# Reading a Mixed Surface: A Nanobody on a Stress-Response A/B Barrel Protein

How does a binder hold a surface that is greasy in one place and charged in the next? The target is the stress-response A/B barrel domain-containing protein from Clostridia. At this site its Leu10, Trp77, Leu85, Ala86 and Ala87 offer nonpolar surface. Around them stand the positive charges of Lys8, Lys78, Lys83 and Lys88, with the negative Asp11 close by. A side chain that suits one patch may be wrong for its neighbor, and any polar group that is buried needs a partner.

Target sequence: MTHHIIVKFLDTVSNKEELISQIDVLFSHATEIPGIQHVQTFSSCIDRANRYDLMIKMVFEPEILNVWDSSELHKKWKDDFGKYLAAKTIFDC

The binder is a nanobody, a single antibody domain that reaches its target through three loops, CDR1, CDR2 and CDR3. Residues are numbered sequentially along each chain.

Starting binder sequence: QVQLVESGGGLVQAGGSLRLSCAASGFTVSDAAMAWYRQAPGKEREWVAAIYVGGGGTKYADSVKGRFTISRDNAKNTVYLQMNSLKPEDTAVYYCYVQYFGKYWGQGTQVTVSA

This is the structural model for those sequences.
Amino acid sequence: MTHHIIVKFLDTVSNKEELISQIDVLFSHATEIPGIQHVQTFSSCIDRANRYDLMIKMVFEPEILNVWDSSELHKKWKDDFGKYLAAKTIFDC
Amino acid sequence: QVQLVESGGGLVQAGGSLRLSCAASGFTVSDAAMAWYRQAPGKEREWVAAIYVGGGGTKYADSVKGRFTISRDNAKNTVYLQMNSLKPEDTAVYYCYVQYFGKYWGQGTQVTVSA
């Protein structure tokens, strides 16, 4: 499956590019988790109000979702970056 | 449509407690950053507390730290403000707020703290 984390940043975030770079560094370690095959981040290319800012794509089999959810990387994602998010949605396919 | 409905305001003696509720519709409260603001008569609306997207934690204005607690109940799609050790200075209309592809406010709930 392909797991997509899609986020919108708060208006109070002054440097989105720096924040995205920090998120990219964190997620660059995701393939160190057994069962996570691929990870990539995508910045939004269109600046309109109804757009998200960042998409994080991860490829793993469905049974790995619980491994991801309980991982230290997932906890660091929430603890370190959750405060910058106005919204988050998940899309799995 | 995003909608926020506050409740739980009222009259309380100084030192007392109240819990405010903000029932949300049109989005899931765990997926959005939410906040409480308040406006006293003759003053500008001021930020009180925030709760961030899941795991992002909470933040409080200095004037309420240690007395107020923001939380959420995902099953009820509701955000709370537990207000303890209330003071006359806490008297205000309290507003629930969300930034969710736009900025949305509730109608407000009156809190009155008597000496």

In the starting model, CDR1 runs its backbone along the target strand: binder Asp31 pairs with Lys88 and binder Ala33 with Ala86, backbone to backbone. From CDR2, Tyr52 lies on Leu10 and Lys83, and Val53 on Leu85 and Lys88. From CDR3, Gln99 hydrogen-bonds to Asp11, Tyr100 touches Ala87, Phe101 covers Lys8, Asn50 and Tyr52 of the target, and Lys103 forms a salt bridge with Asp11. No laboratory measurement stands behind any of this: the structures and the binding outcomes are all computed predictions.

Each variant below is compared with the parent, the best design so far.

## 1. Y52N

What happens when the large aromatic residue at binder position 52, in CDR2, becomes a small polar one? The Y52N variant ranks worse than the parent, which stays in place. Tyr52 had packed on target Leu10 and Lys83, while the model finds no reliable placement for Asn52. Asparagine is probably too small and too polar to replace that aromatic cover.

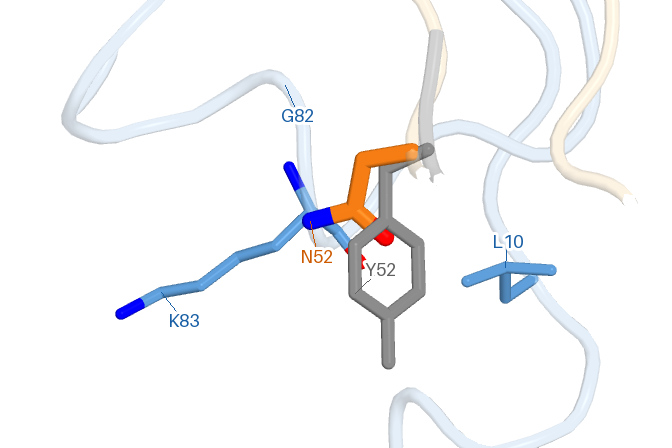
Close-up of Y52N laid onto the earlier design's pose, with the old side chain in gray, the new one in orange, and target Leu10, Gly82 and Lys83 in blue. Only one of the repeated predictions is pictured each time, with dashes for its possible hydrogen bonds; the discussion ignores those that don't recur across predictions.

## 2. Q99K

The target has an acid at Asp11, so how does a lysine fare at binder position 99, in CDR3? Predicted binding is weaker with the Q99K substitution, and the parent is kept. The Gln99 side chain had hydrogen-bonded to both the backbone and the side chain of Asp11, and packed on Leu10, Asp11 and Ala86. With Lys99 the model no longer gives a trustworthy pose. Opposite charge alone, it seems, does not make up for the lost amide.

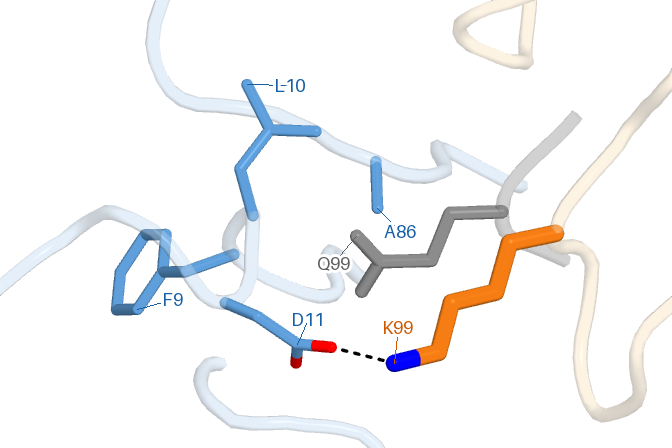
Close-up of Q99K with target Phe9, Leu10, Asp11 and Ala86.

## 3. D31Y

Binder Asp31, in CDR1, sits beside the target strand. Can a tyrosine take its place? The D31Y variant comes out behind in the prediction, so the parent is unchanged. Asp31 had paired with Lys88 through its backbone, a bond that any residue could in principle make, yet the model does not settle on a dependable pose for Tyr31. One plausible reason is the loss of a negative charge next to a lysine.

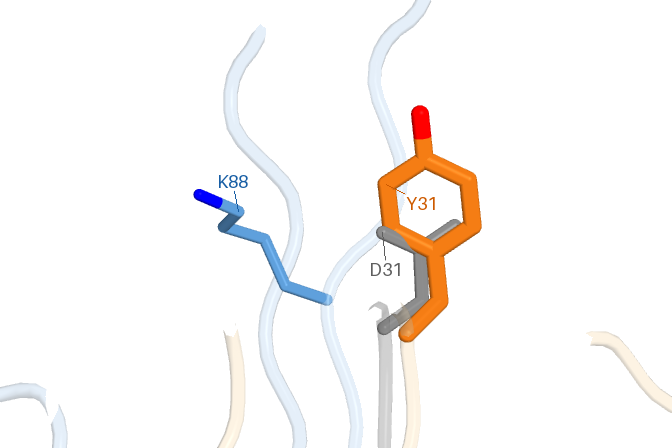
Close-up of D31Y with target Lys88.

## 4. A33S

What does a single added hydroxyl do at binder position 33, in CDR1? The A33S substitution is predicted to be strongly beneficial, and the variant becomes the new parent. Ala33 had only its backbone pairing with Ala86. Ser33 keeps that pairing, packs on Ala86, and adds a side-chain hydrogen bond to the backbone of Leu85. Other contacts appear too: Tyr52 now packs on Gly82, Val53 on Ala87, and the Gln99 side chain hydrogen-bonds to the backbone of Phe9. The likeliest reason is that serine is small enough to fit here and polar enough to gain a partner.

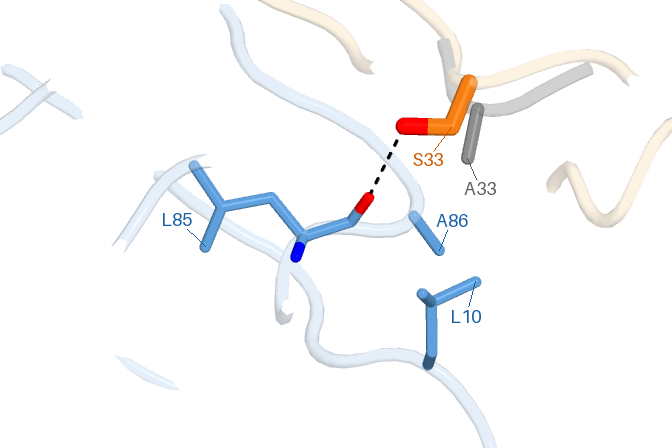
Close-up of A33S with target Leu10, Leu85 and Ala86.

## 5. G56Y

Binder Gly56, in CDR2, has no side chain at all. What if it is given a large aromatic one? The G56Y variant ranks better and is carried forward as the parent. Glycine had made only marginal contact with Lys78, Gly82 and Lys83. Tyr56 packs on Trp77, Lys78, Gly82, Leu85 and Lys88, and hydrogen-bonds to the Trp77 side chain. The gain presumably comes from a broad ring that covers nonpolar surface and also carries a polar group.

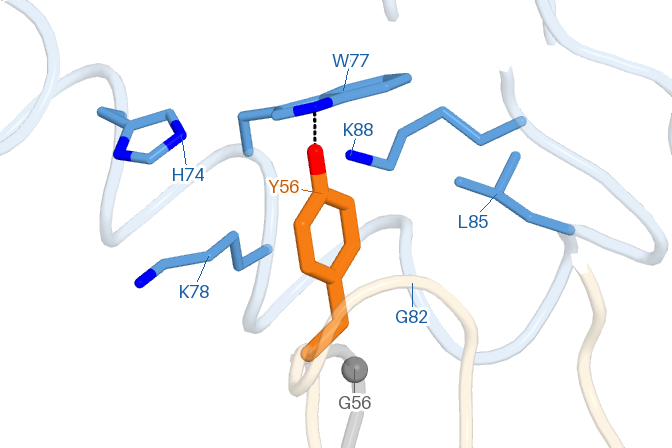
Close-up of G56Y with target His74, Trp77, Lys78, Gly82, Leu85 and Lys88.

## 6. Y56E

With so many lysines nearby, how does an acid do at this same position 56? Predicted binding is weaker for Y56E, and the parent holds its place. The packing of Tyr56 and its hydrogen bond to Trp77 are gone, and Glu56 makes no lasting contact with the target. Glutamate has no ring to lay over this surface, and its charge does not appear to compensate.

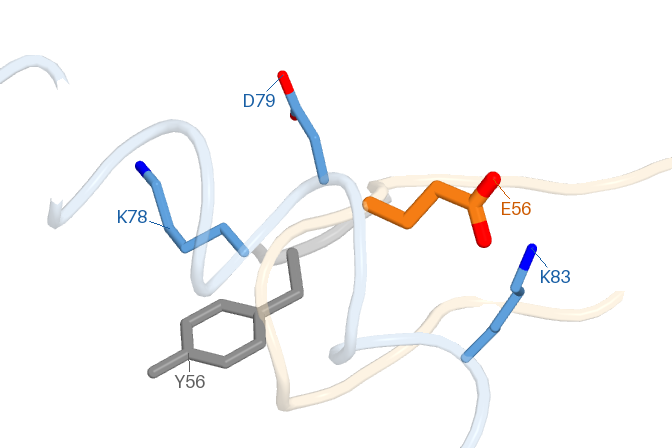
Close-up of Y56E, the old binder laid onto the new pose, with target Lys78, Asp79 and Lys83.

## 7. Y52H

Back at binder position 52, would a smaller, more polar ring serve as well as tyrosine? The Y52H substitution is predicted to be deleterious, and the parent remains. The contacts at the site itself look the same, since both Tyr52 and His52 pack on Gly82 and Lys83. What disappears is elsewhere: the Ser33 hydrogen bond to the backbone of Leu85. Histidine's smaller ring may support the neighboring contacts less well, though the contacts only hint at this.

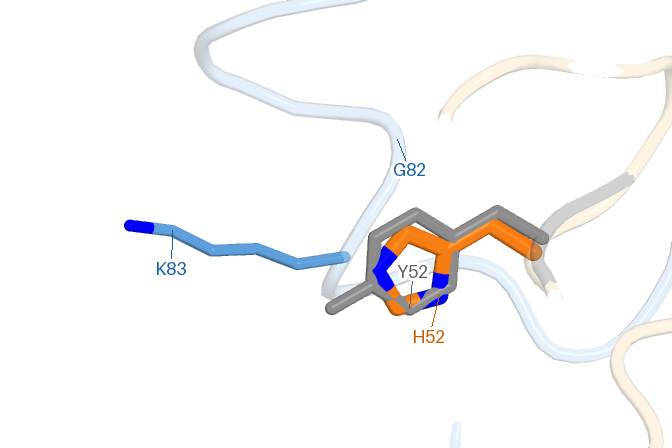
Close-up of Y52H with target Gly82 and Lys83.

## 8. D31E

What if binder Asp31 keeps its charge but gains some length? In the prediction, D31E is neutral, about level with the parent, which is retained. The backbone pairing with Lys88 survives, and Glu31 adds a hydrogen bond to target Thr89. That extra bond brings no visible benefit. Since the negative charge is preserved, a similar result is reasonable.

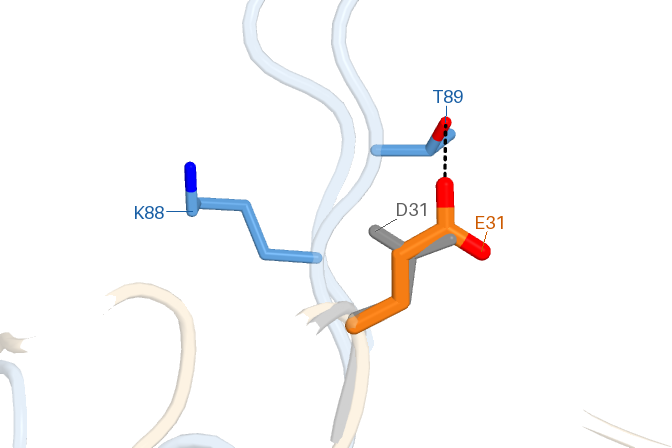
Close-up of D31E with target Lys88 and Thr89.

## 9. Y52D

Lys83 lies under binder position 52, so what does an aspartate do there? The Y52D variant ranks far worse, and the parent stands. Asp52 still packs on Gly82 and Lys83, but the losses spread beyond it: Ser33 gives up its hydrogen bond to the backbone of Leu85, and Tyr56 gives up both its hydrogen bond to Trp77 and its packing there. It may be that a short, charged side chain cannot provide the bulk that tyrosine supplies.

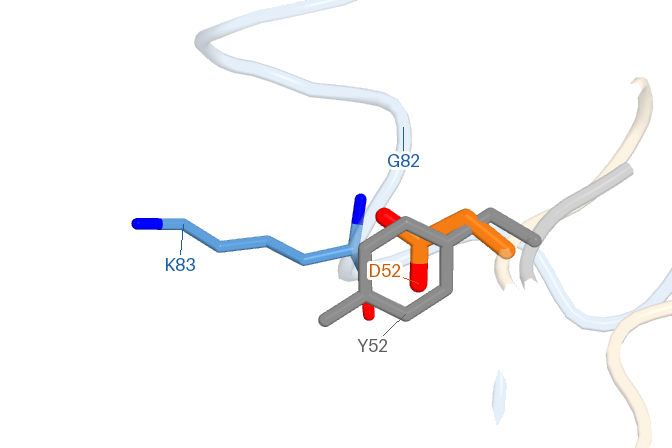
Close-up of Y52D with target Gly82 and Lys83.

## 10. Y56H

Can histidine, also a ring with polar atoms, stand in for binder Tyr56? Predicted binding is much weaker with Y56H, and the parent is not replaced. Yet the list of contacts looks rich. The His56 side chain hydrogen-bonds to the backbone of Trp77, Lys78 and Gly82 and to the side chain of Lys88, and it packs on Trp77, Lys78, Gly82 and Leu85. Gly54 even adds a backbone hydrogen bond to Lys78. The packing on Lys88 and the hydrogen bond to the Trp77 side chain are lost, but these contacts do not explain so large a drop.

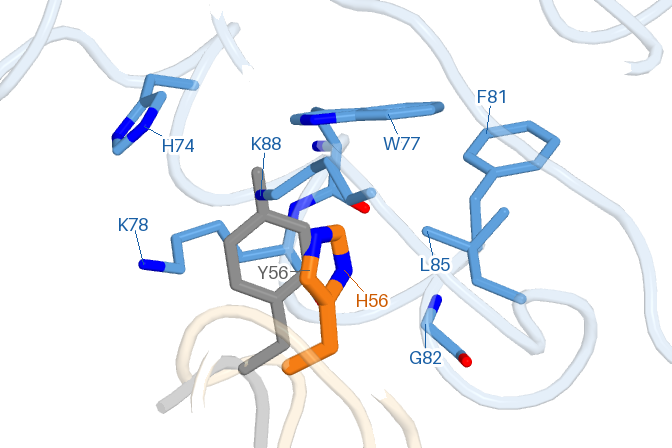
Close-up of Y56H with target His74, Trp77, Lys78, Phe81, Gly82, Leu85 and Lys88.

## 11. A32I

Does a larger nonpolar side chain at binder position 32, in CDR1, make better use of the alanines opposite? The A32I variant comes out behind in the prediction, leaving the parent as it was. Ala32 had hardly met Ala86 and Ala87, whereas Ile32 packs on Ala87, and binder Asp31 gains a salt bridge with Lys88. In exchange, Tyr100 loses its own packing on Ala87. The added bulk probably competes for space that the tyrosine was using.

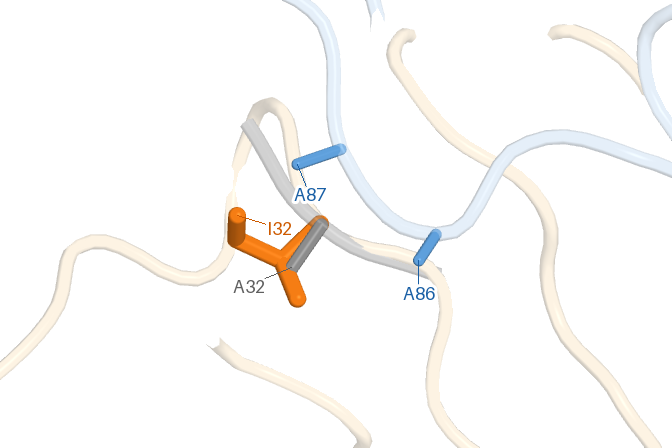
Close-up of A32I with target Ala86 and Ala87.

## 12. Q99F

Leu10 and Ala86 are nonpolar, so how does a phenylalanine behave at binder position 99? The Q99F substitution ranks far worse than the parent, which is kept. Gln99 had hydrogen-bonded through its side chain to the backbone of Phe9 and Asp11 and to the Asp11 side chain, besides packing on Leu10, Asp11 and Ala86. For Phe99 the model offers no pose worth trusting. Phenylalanine's side chain cannot form those hydrogen bonds, which likely leaves polar groups unsatisfied.

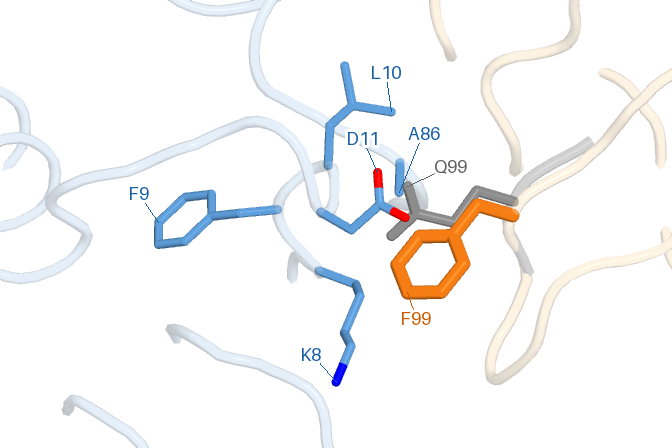
Close-up of Q99F with target Lys8, Phe9, Leu10, Asp11 and Ala86.

## 13. S33L

What becomes of binder position 33 when its side chain is large and purely nonpolar? S33L is predicted to be strongly deleterious, and the parent stays. Ser33 had joined its side chain to the backbone of Leu85 while its own backbone paired with Ala86. No dependable placement emerges for Leu33. Leucine is bulkier and cannot make the side-chain hydrogen bond, so a poor fit is the natural inference.

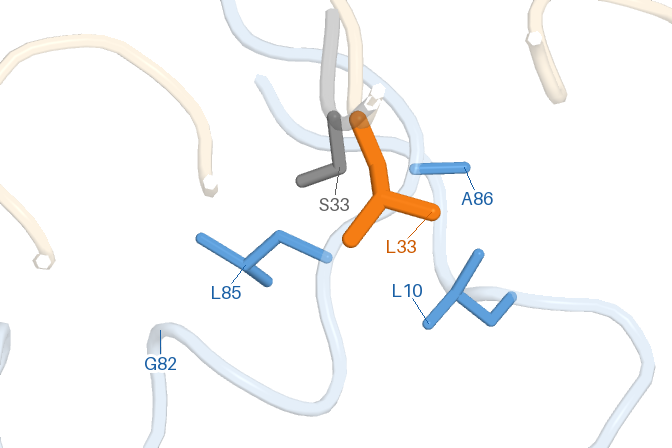
Close-up of S33L laid onto the earlier design's pose, with target Leu10, Gly82, Leu85 and Ala86.

## 14. Q99D

And an acid at binder position 99, shorter than glutamine and negatively charged? Predicted binding is weaker with Q99D, and the parent carries on. In place of the hydrogen bonds and packing of Gln99, the model sets Asp99 near target Asp11. Two negative charges so close should repel each other.

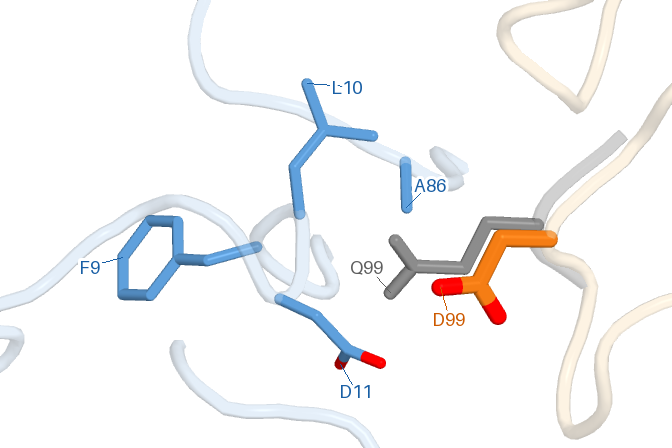
Close-up of Q99D with target Phe9, Leu10, Asp11 and Ala86.

## 15. F101L

Is the aromatic ring at binder position 101, in CDR3, needed, or will any nonpolar side chain do? The F101L variant ranks worse, so the parent is unchanged. Phe101 packs on Lys8, Asn50 and Tyr52 of the target, while Leu101 keeps Lys8 and Tyr52 but loses Asn50. Leucine, smaller and without a ring, probably covers less of this patch.

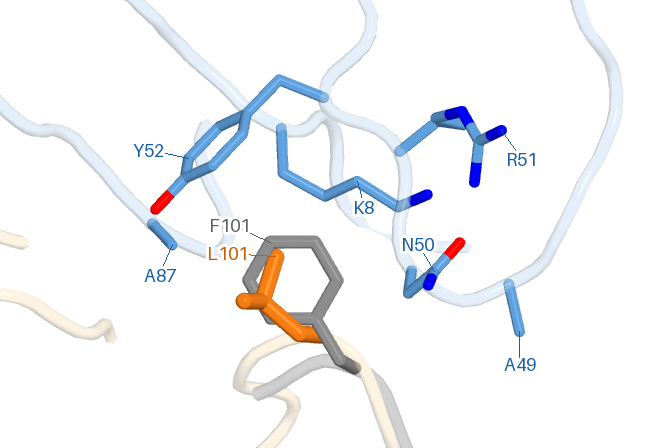
Close-up of F101L with target Lys8, Ala49, Asn50, Arg51, Tyr52 and Ala87.

## 16. Y100F

How much does the hydroxyl of binder Tyr100, in CDR3, matter? Hardly at all in the prediction: Y100F ranks about the same as the parent, which is retained. Both residues pack on target Ala87. The ring seems to do the work here, since removing the hydroxyl changes little.

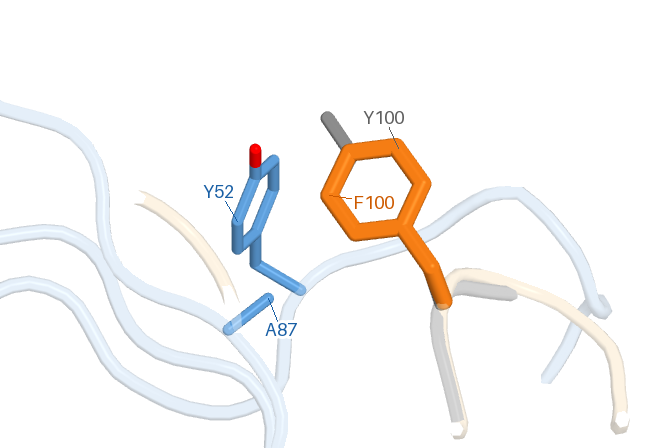
Close-up of Y100F with target Tyr52 and Ala87.

## The best design

The overall best is the parent that emerged from the G56Y variant. It carries two substitutions, A33S/G56Y, and ranks far better than the starting design in the prediction. Confidence in its modelled interface is moderate.

Final binder sequence: QVQLVESGGGLVQAGGSLRLSCAASGFTVSDASMAWYRQAPGKEREWVAAIYVGGYGTKYADSVKGRFTISRDNAKNTVYLQMNSLKPEDTAVYYCYVQYFGKYWGQGTQVTVSA

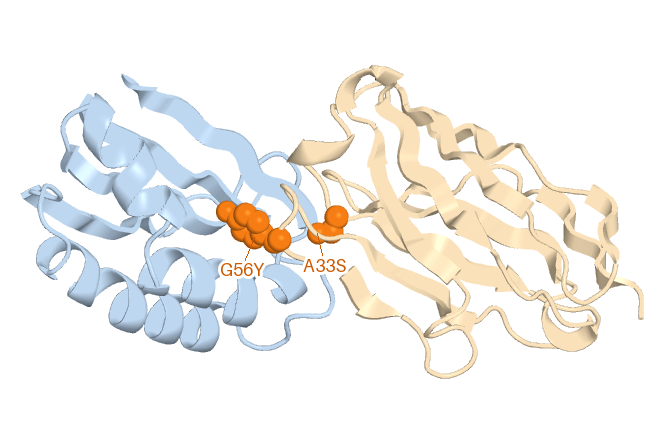
The whole final complex, with the target in pale blue, the binder in pale orange, and the side chains that differ from the start as orange spheres.

## What this target wants from a binder

What, then, do the predictions favor? At position 33 they favor a small side chain that can hydrogen-bond: serine ranks above alanine, and leucine fares badly. At position 56 they favor tyrosine, over the wide surface from Trp77 to Lys88. Glycine, glutamate and histidine all rank lower there, and histidine warns that a long list of contacts does not guarantee a good ranking.

Position 52 also calls for tyrosine. Asparagine, histidine and aspartate all fall behind, so neither a smaller ring nor a charge aimed at Lys83 is a good exchange. Position 99 calls for glutamine's neutral, hydrogen-bonding amide beside Asp11: lysine, phenylalanine and aspartate each lose ground.

Along the rest of CDR3, position 101 favors phenylalanine over leucine, and position 100 accepts tyrosine or phenylalanine equally. In CDR1, position 31 tolerates either acid but not tyrosine, and position 32 is better left as alanine than enlarged to isoleucine. Val53 and Lys103 make plausible contacts, the latter a salt bridge with Asp11, but neither was varied, so their importance remains open.

The broader advice is to cover the nonpolar patches with well-placed aromatic rings, give polar groups near Asp11 and Leu85 a hydrogen-bonding partner, and keep side chains small where CDR1 runs close to the strand. The things to avoid are bulk at positions 32 and 33, a second negative charge near Asp11, and charge used as a substitute for shape.